A minibinder and its variants against an HxlR-type helix-turn-helix protein

The target was an HTH hxlR-type domain-containing protein from the Terrabacteria group. Its binding site spanned a helical surface and the neighbouring strands and loops.

Target sequence: MVEFLCGLDAAVAVVGGKWKPLILWALSVEPRRTGELRRELSGVSEKVLTQQLRELERDGVVHREIHQQVPPKVVYRLTRKGAALDRALRPLGEWGEEHMDAIREVRA

The starting design, a 73-residue minibinder: SPPKRYTKRERARYRRQAAALRRAGRMSDDVFDVFVDFYVFLQDAEEEGEEPEDENLRIFGEFADYIDMLLAQ

Folding the sequences together gives this model.
């Protein structure tokens, strides 16, 4: 059984890493196909993006919509839980906007 | 009825055929990207020793049928 120290620990388990918060942000704007996500998220590989989406779907944050046609069309969107998580991330993003120049300088 | 299962070699063949069709302009980038997602889902399930989800198998099969149709042209 997975054990968390606190709610923050659980939240980080879901969104930890570079790509998952950015995927949530992209999907908060509109539902997207995989190719659209790759274009939005410069540098992410096919394998990494697919794995990130699979994990977000397993956690109930993202929903995979399959449109029956030939060939099938697949669109990803936020679930209700995912939209709530995205909203919870916005203050973190605001902190990042305020401090990113300084962070960039330190890491240069 | 259970969805058709594909061996690792069969999946790899469809991956190569899809890539060739895309390079030839006979498959769009969008269609190829979705196919690759399902290819990766099945590859990951096998690598982890997990049973693949029926939905992933069915969708992969629909892409395999589509690839076969394009190659028959």

The target's helices contributed residues such as Arg38, Glu46, Lys47, Thr50, Gln51 and Arg54 to the site. Its strands supplied Arg64, Ile66, Lys73 and Val74, and its loops added Arg33, Val70, Pro71 and Pro72. The binder met this surface mainly with its second and third helices. All structures and effects on binding were computed with a model rather than measured. Each trial made one edit to the best design so far, called the parent.

The first trial made E50D in the binder's loop after helix 2, and the variant was predicted to be about as able to bind as the parent. Glu50 had formed salt bridges with the target's Arg54 and Arg58. The shorter aspartate held no lasting contact, and the binder's Glu48 also lost its bridge to Arg54. These charge pairs apparently added little, perhaps because water competed for them. The parent was kept.

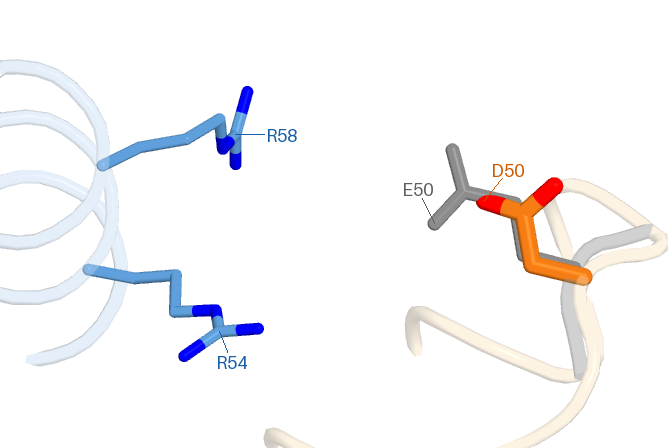
E50D is shown with the old side chain in gray, the new one in orange, and the target's Arg54 and Arg58 in blue. Here and below, any dashes link polar atoms that lie close in one sampled model; the discussion ignores those that don't recur across predictions.

What E55Y, in helix 3, did to predicted binding was weaken it. Glu55 had paired with the target's Arg64 and rested against its Ile66. Tyrosine could not be placed reliably, so its contacts offered no explanation, although removing the negative charge beside an arginine was a plausible cost. Glu55 stayed.

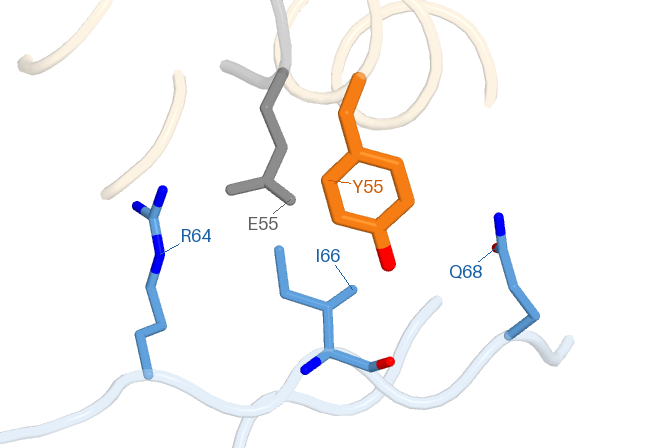
E55Y is shown with the target's Arg64, Ile66 and Gln68.

D44L in helix 2, when compared with the parent, produced far tighter modelled binding. Asp44 had formed salt bridges with the target's Lys47 and Arg54, whereas leucine lay against both of these and Gln51. Elsewhere, the binder's Asp33 gained contact with the target's Gly35 and was no longer close to the like charge of its Glu46. Lysine and arginine carry their charges at the ends of hydrocarbon stems, and covering those stems with a nonpolar side chain may have been worth more here than pairing with the tips. This variant became the parent.

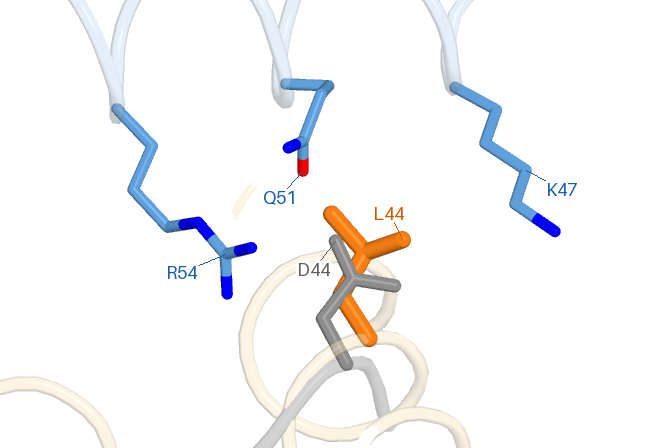
D44L is shown with the target's Lys47, Gln51 and Arg54.

After E55D in helix 3, the computed affinity was lower. Aspartate kept the charge but only grazed the target's Arg64, without glutamate's salt bridge or its contact with Ile66. The binder's Asp33 also came near the target's Glu46 again. Taken with the tyrosine variant, this suggested that position 55 needed both a negative charge and the length to deliver it. The edit was dropped.

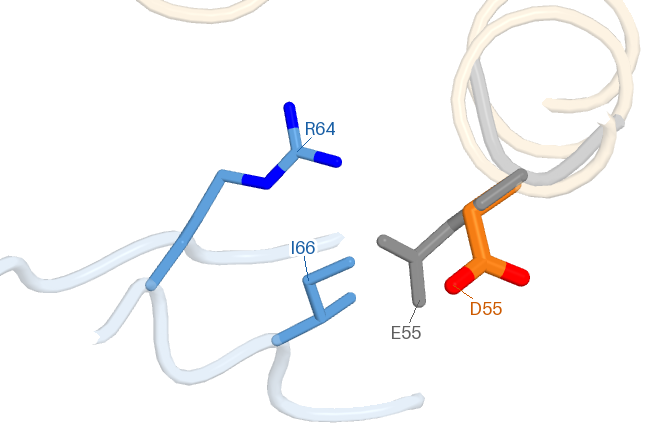
E55D is shown with the target's Arg64 and Ile66.

D37R, midway along helix 2, was predicted to disfavor binding strongly. Asp37 had made hydrogen bonds to the target's Thr34 and Thr50. The arginine's position was too uncertain to interpret, but a long, positive side chain was probably a poor substitute for a small hydrogen-bond acceptor on a surface already rich in arginines. Asp37 was retained.

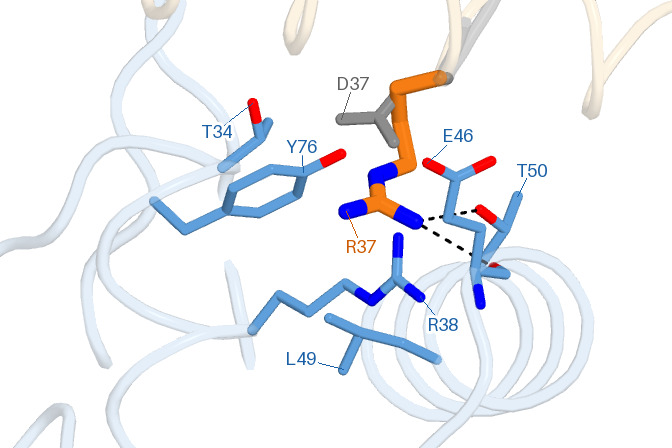
D37R is shown with the target's Thr34, Arg38, Glu46, Leu49, Thr50 and Tyr76.

The L44M variant was expected to leave the binder less able to bind. Methionine still touched the target's Gln51 and Arg54, but lacked leucine's contact with Lys47. Nonpolar character alone therefore seemed insufficient, and branched leucine may have fitted this patch better than a more flexible, unbranched chain. Leu44 stayed.

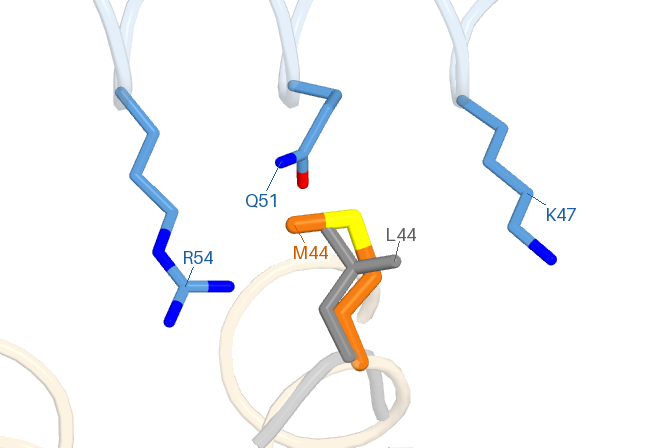
L44M is shown with the target's Lys47, Gln51 and Arg54.

The modelled effect of Q43M, in helix 2, was to leave binding much as it was. Gln43 had only brushed the target's Lys47, and methionine settled against it more fully. The added contact brought no clear benefit, a reminder that touching more of a target need not improve a design. The parent was unchanged.

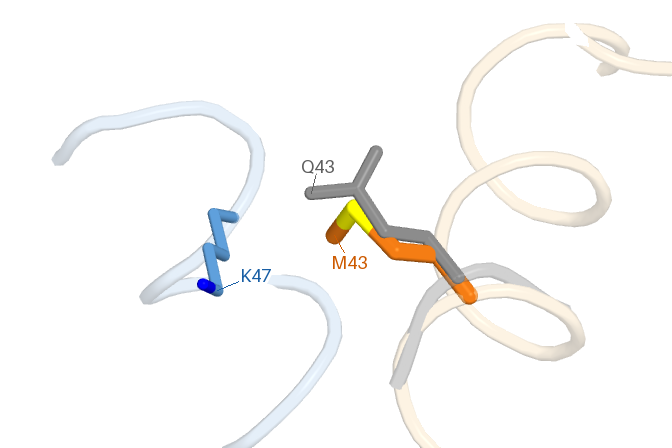
Q43M is shown with the target's Lys47.

Y66N in helix 3 produced far looser predicted binding than the parent. The ring of Tyr66 had lain against Val70 and Pro71 in the target's loop, and asparagine made no persistent contact. Contacts along helix 2 changed too. The binder's Val34 lost the target's Val74, while its Asp37 gave up packing against Thr34 and a hydrogen bond to Thr50 on the target. New contacts with the target's Arg64 and Ile66 did not compensate. A small polar side chain presumably could not cover the nonpolar loop, and the edit was discarded.

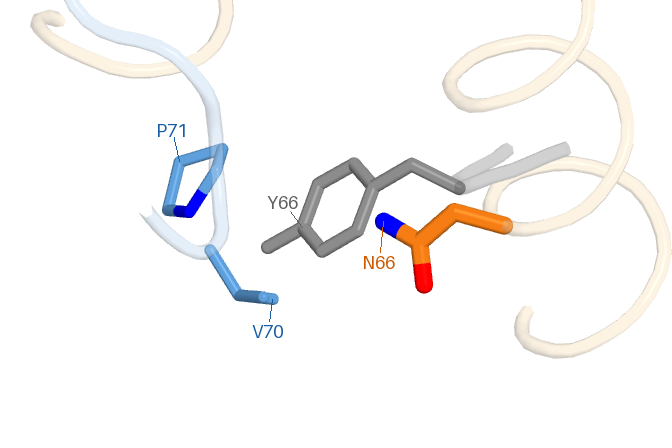
Y66N is shown with the target's Val70 and Pro71.

After D33N in helix 2, the expected affinity was lower. Asp33 had formed a salt bridge with the target's Arg38 and sat against both that residue and Gly35. Asparagine scarcely reached either. Because the two side chains are nearly the same size, the comparison pointed to the charge as the useful feature. Asp33 was kept.

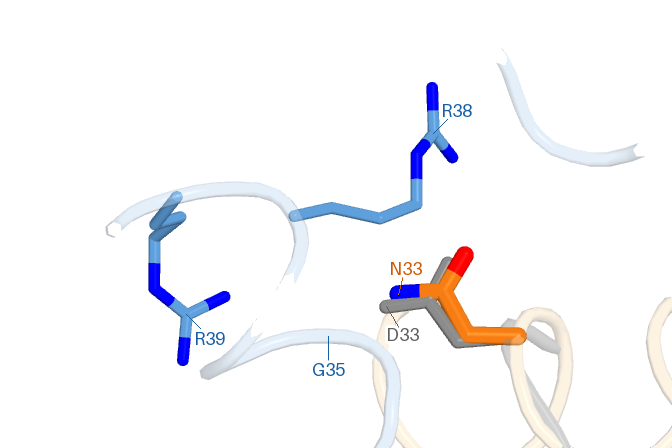
D33N is shown with the target's Gly35, Arg38 and Arg39.

F38W, also in helix 2, strongly disfavored binding in the model. Phe38 had rested on the target's Arg64 and Val74, and tryptophan kept those contacts while adding Ile66. The binder's Glu50 gained a salt bridge to the target's Arg54, but its Glu55 lost the bridge to Arg64. The larger ring may have disturbed the arrangement around Arg64, although the contacts alone did not explain so large a drop. Phe38 stayed.

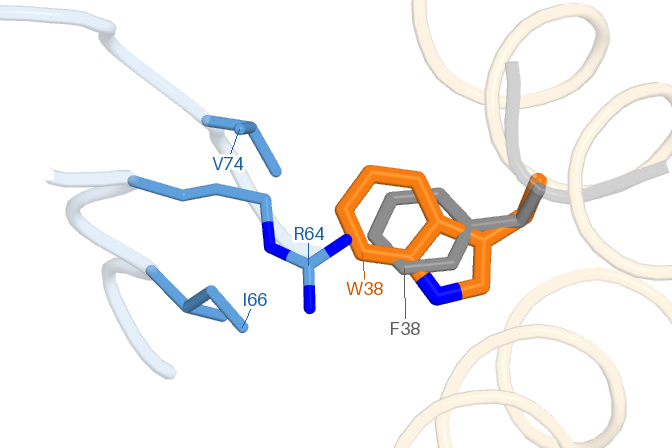
F38W is shown with the target's Arg64, Ile66 and Val74.

The Y66V variant was predicted to be less able to bind than the parent. Valine made only glancing contact with the target's Val70 and Pro71, where tyrosine had packed, and a bridge gained between the binder's Glu50 and the target's Arg54 did not offset this. The penalty was milder than with asparagine, suggesting that nonpolar character helped but that valine was too short. The edit was set aside.

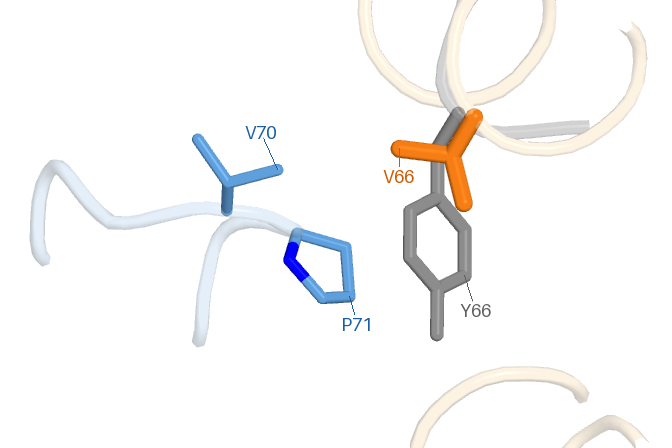
Y66V is shown with the target's Val70 and Pro71.

What N56R, in helix 3, did to computed binding was weaken it greatly. Asn56 had made a hydrogen bond to the target's Arg64. Arginine found a salt bridge with the target's Glu57, but also placed a positive charge beside Arg64. In the binder, Asp37 and Glu50 gained salt bridges, while Asp37 lost a hydrogen bond and Phe41 and Leu44 lost some packing. Repulsion and disturbed packing probably outweighed the new charge pairs, and Asn56 was retained.

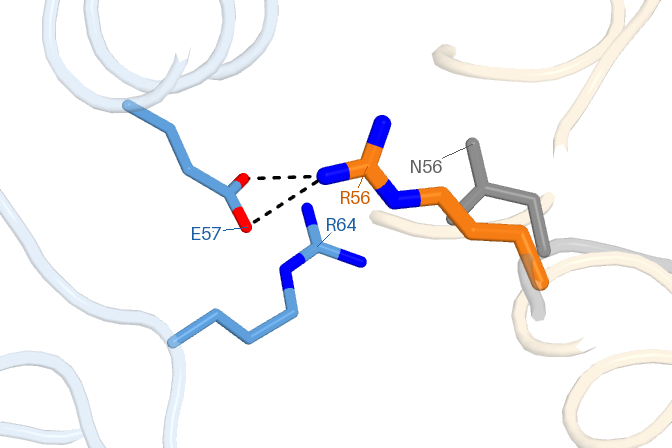
N56R is shown with the target's Glu57 and Arg64.

V31D, early in helix 2, produced tighter predicted binding than the parent. Val31 had leaned on the target's Pro71. Aspartate preserved that contact and added a salt bridge to the target's Lys73. A side chain of similar size thus appeared to make use of a nearby positive charge without giving up packing. The new parent carried both D44L and V31D.

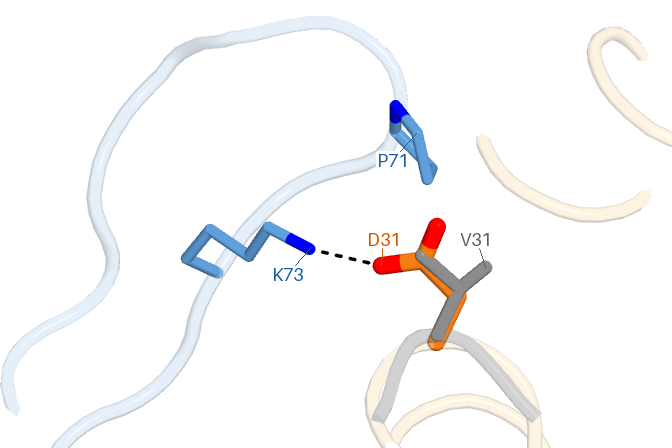
V31D is shown with the target's Pro71 and Lys73.

After V34D, one turn further along the helix, the modelled affinity was higher. Val34 had packed against the target's Val74. Aspartate kept that contact, made a hydrogen bond to the Val74 backbone, touched Lys73 and formed a salt bridge with Arg33, all on the target. A backbone NH group and an arginine are both good partners for a carboxylate, which may explain the gain.

The surrounding charges also rearranged. The binder's Asp31 paired with the target's Arg33, while the binder's Asp30 switched from Arg33 to the target's Arg39 and approached its like-charged Glu36. The binder lost its Asp37 hydrogen bond to Thr50 and its Glu55 bridge to Arg64, so that bridge was evidently not indispensable. V34D was carried forward into the parent.

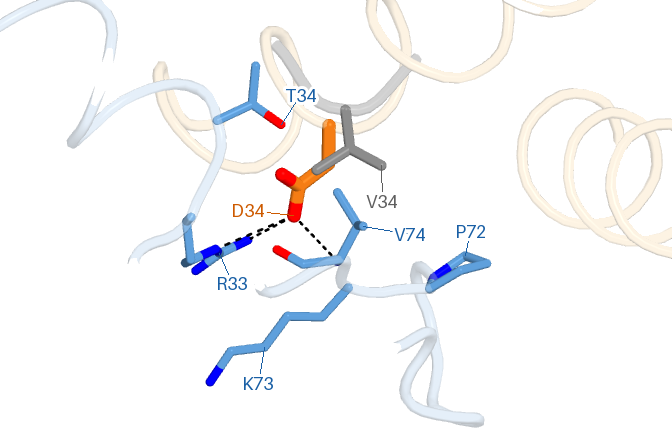
V34D is shown with the target's Arg33, Thr34, Pro72, Lys73 and Val74.

Y66F in helix 3 had an essentially neutral influence on predicted binding. Phenylalanine covered the target's Val70 and Pro71 as tyrosine had, although the binder's Asp34 lost contact with the target's Lys73. Alongside the asparagine and valine variants, this implied that the aromatic ring did the work and the hydroxyl mattered little. The parent kept Tyr66.

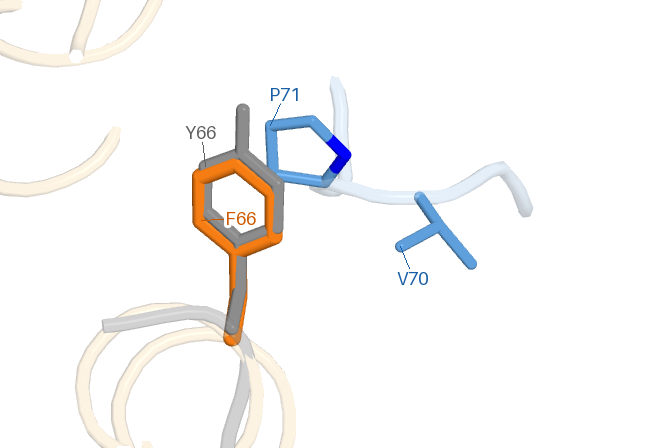
Y66F is shown with the target's Val70 and Pro71.

The L44Q variant was expected to leave the binder less able to bind. In this parent, Leu44 lay against the target's Gln51 and Arg54. Glutamine kept the Gln51 contact but replaced packing against Arg54 with a hydrogen bond. Elsewhere in the binder, Glu55 regained its bridge to the target's Arg64, Asp37 traded the target's Arg64 bridge and Tyr76 packing for a hydrogen bond to Thr50, and Asp34 lost touch with the target's Lys73. As with aspartate, a polar interaction at position 44 seemed worth less than leucine's nonpolar fit. The edit was not kept.

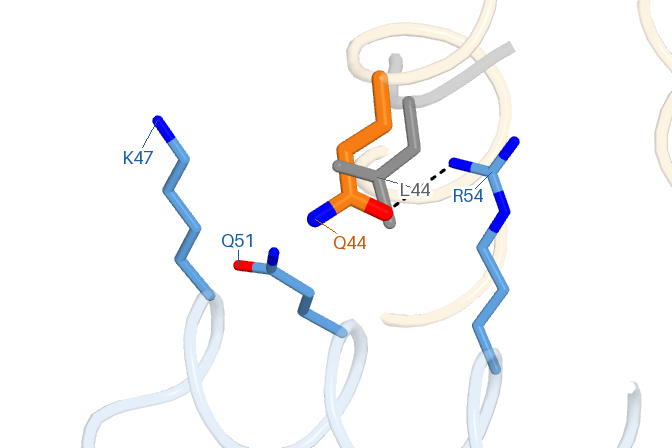
L44Q is shown with the target's Lys47, Gln51 and Arg54.

The best design in the series combined V31D, V34D and D44L. It was predicted to bind far better than the start, and its interface was modelled with confidence.

Final sequence: SPPKRYTKRERARYRRQAAALRRAGRMSDDDFDDFVDFYVFLQLAEEEGEEPEDENLRIFGEFADYIDMLLAQ

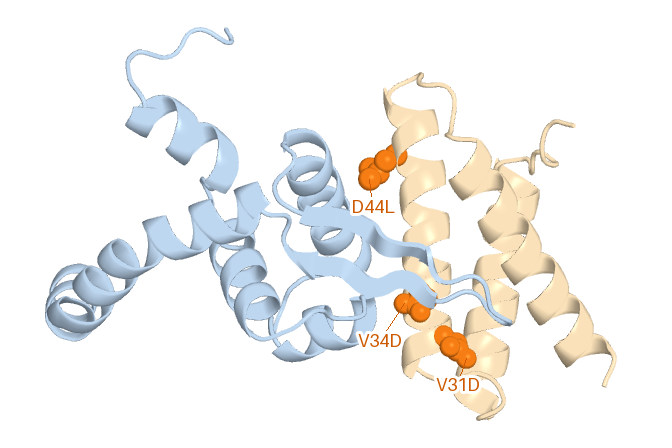
The whole final complex is shown with the target in pale blue, the binder in pale orange, and the side chains changed by V31D, V34D and D44L as orange spheres.

Overall, the predictions favored a binder with short acidic side chains along the early part of helix 2. Aspartates at binder positions 31, 33, 34 and 37 together engaged the target's Arg33, Arg38 and Arg64, with hydrogen bonds to its Thr34, Tyr76 and Val74 backbone. Further along, the preference turned nonpolar, with phenylalanine at 38 against the target's strands and leucine at 44 against its Gln51 and Arg54. On helix 3, the predictions favored glutamate at 55, asparagine at 56, and either tyrosine or phenylalanine at 66 over the target's Val70 and Pro71. The binder's Val40, Phe41, Ile59 and Phe63 also supplied packing but were never varied, while the edits tried at 43 and 50 made little difference.

The predictions argued against arginine at binder positions 37 and 56, tryptophan at 38, loss of the charge at 33, tyrosine or aspartate at 55, and small side chains at 66. At 44, aspartate, glutamine and methionine all ranked below leucine, so even on this positively charged surface an acid was favored only in particular places.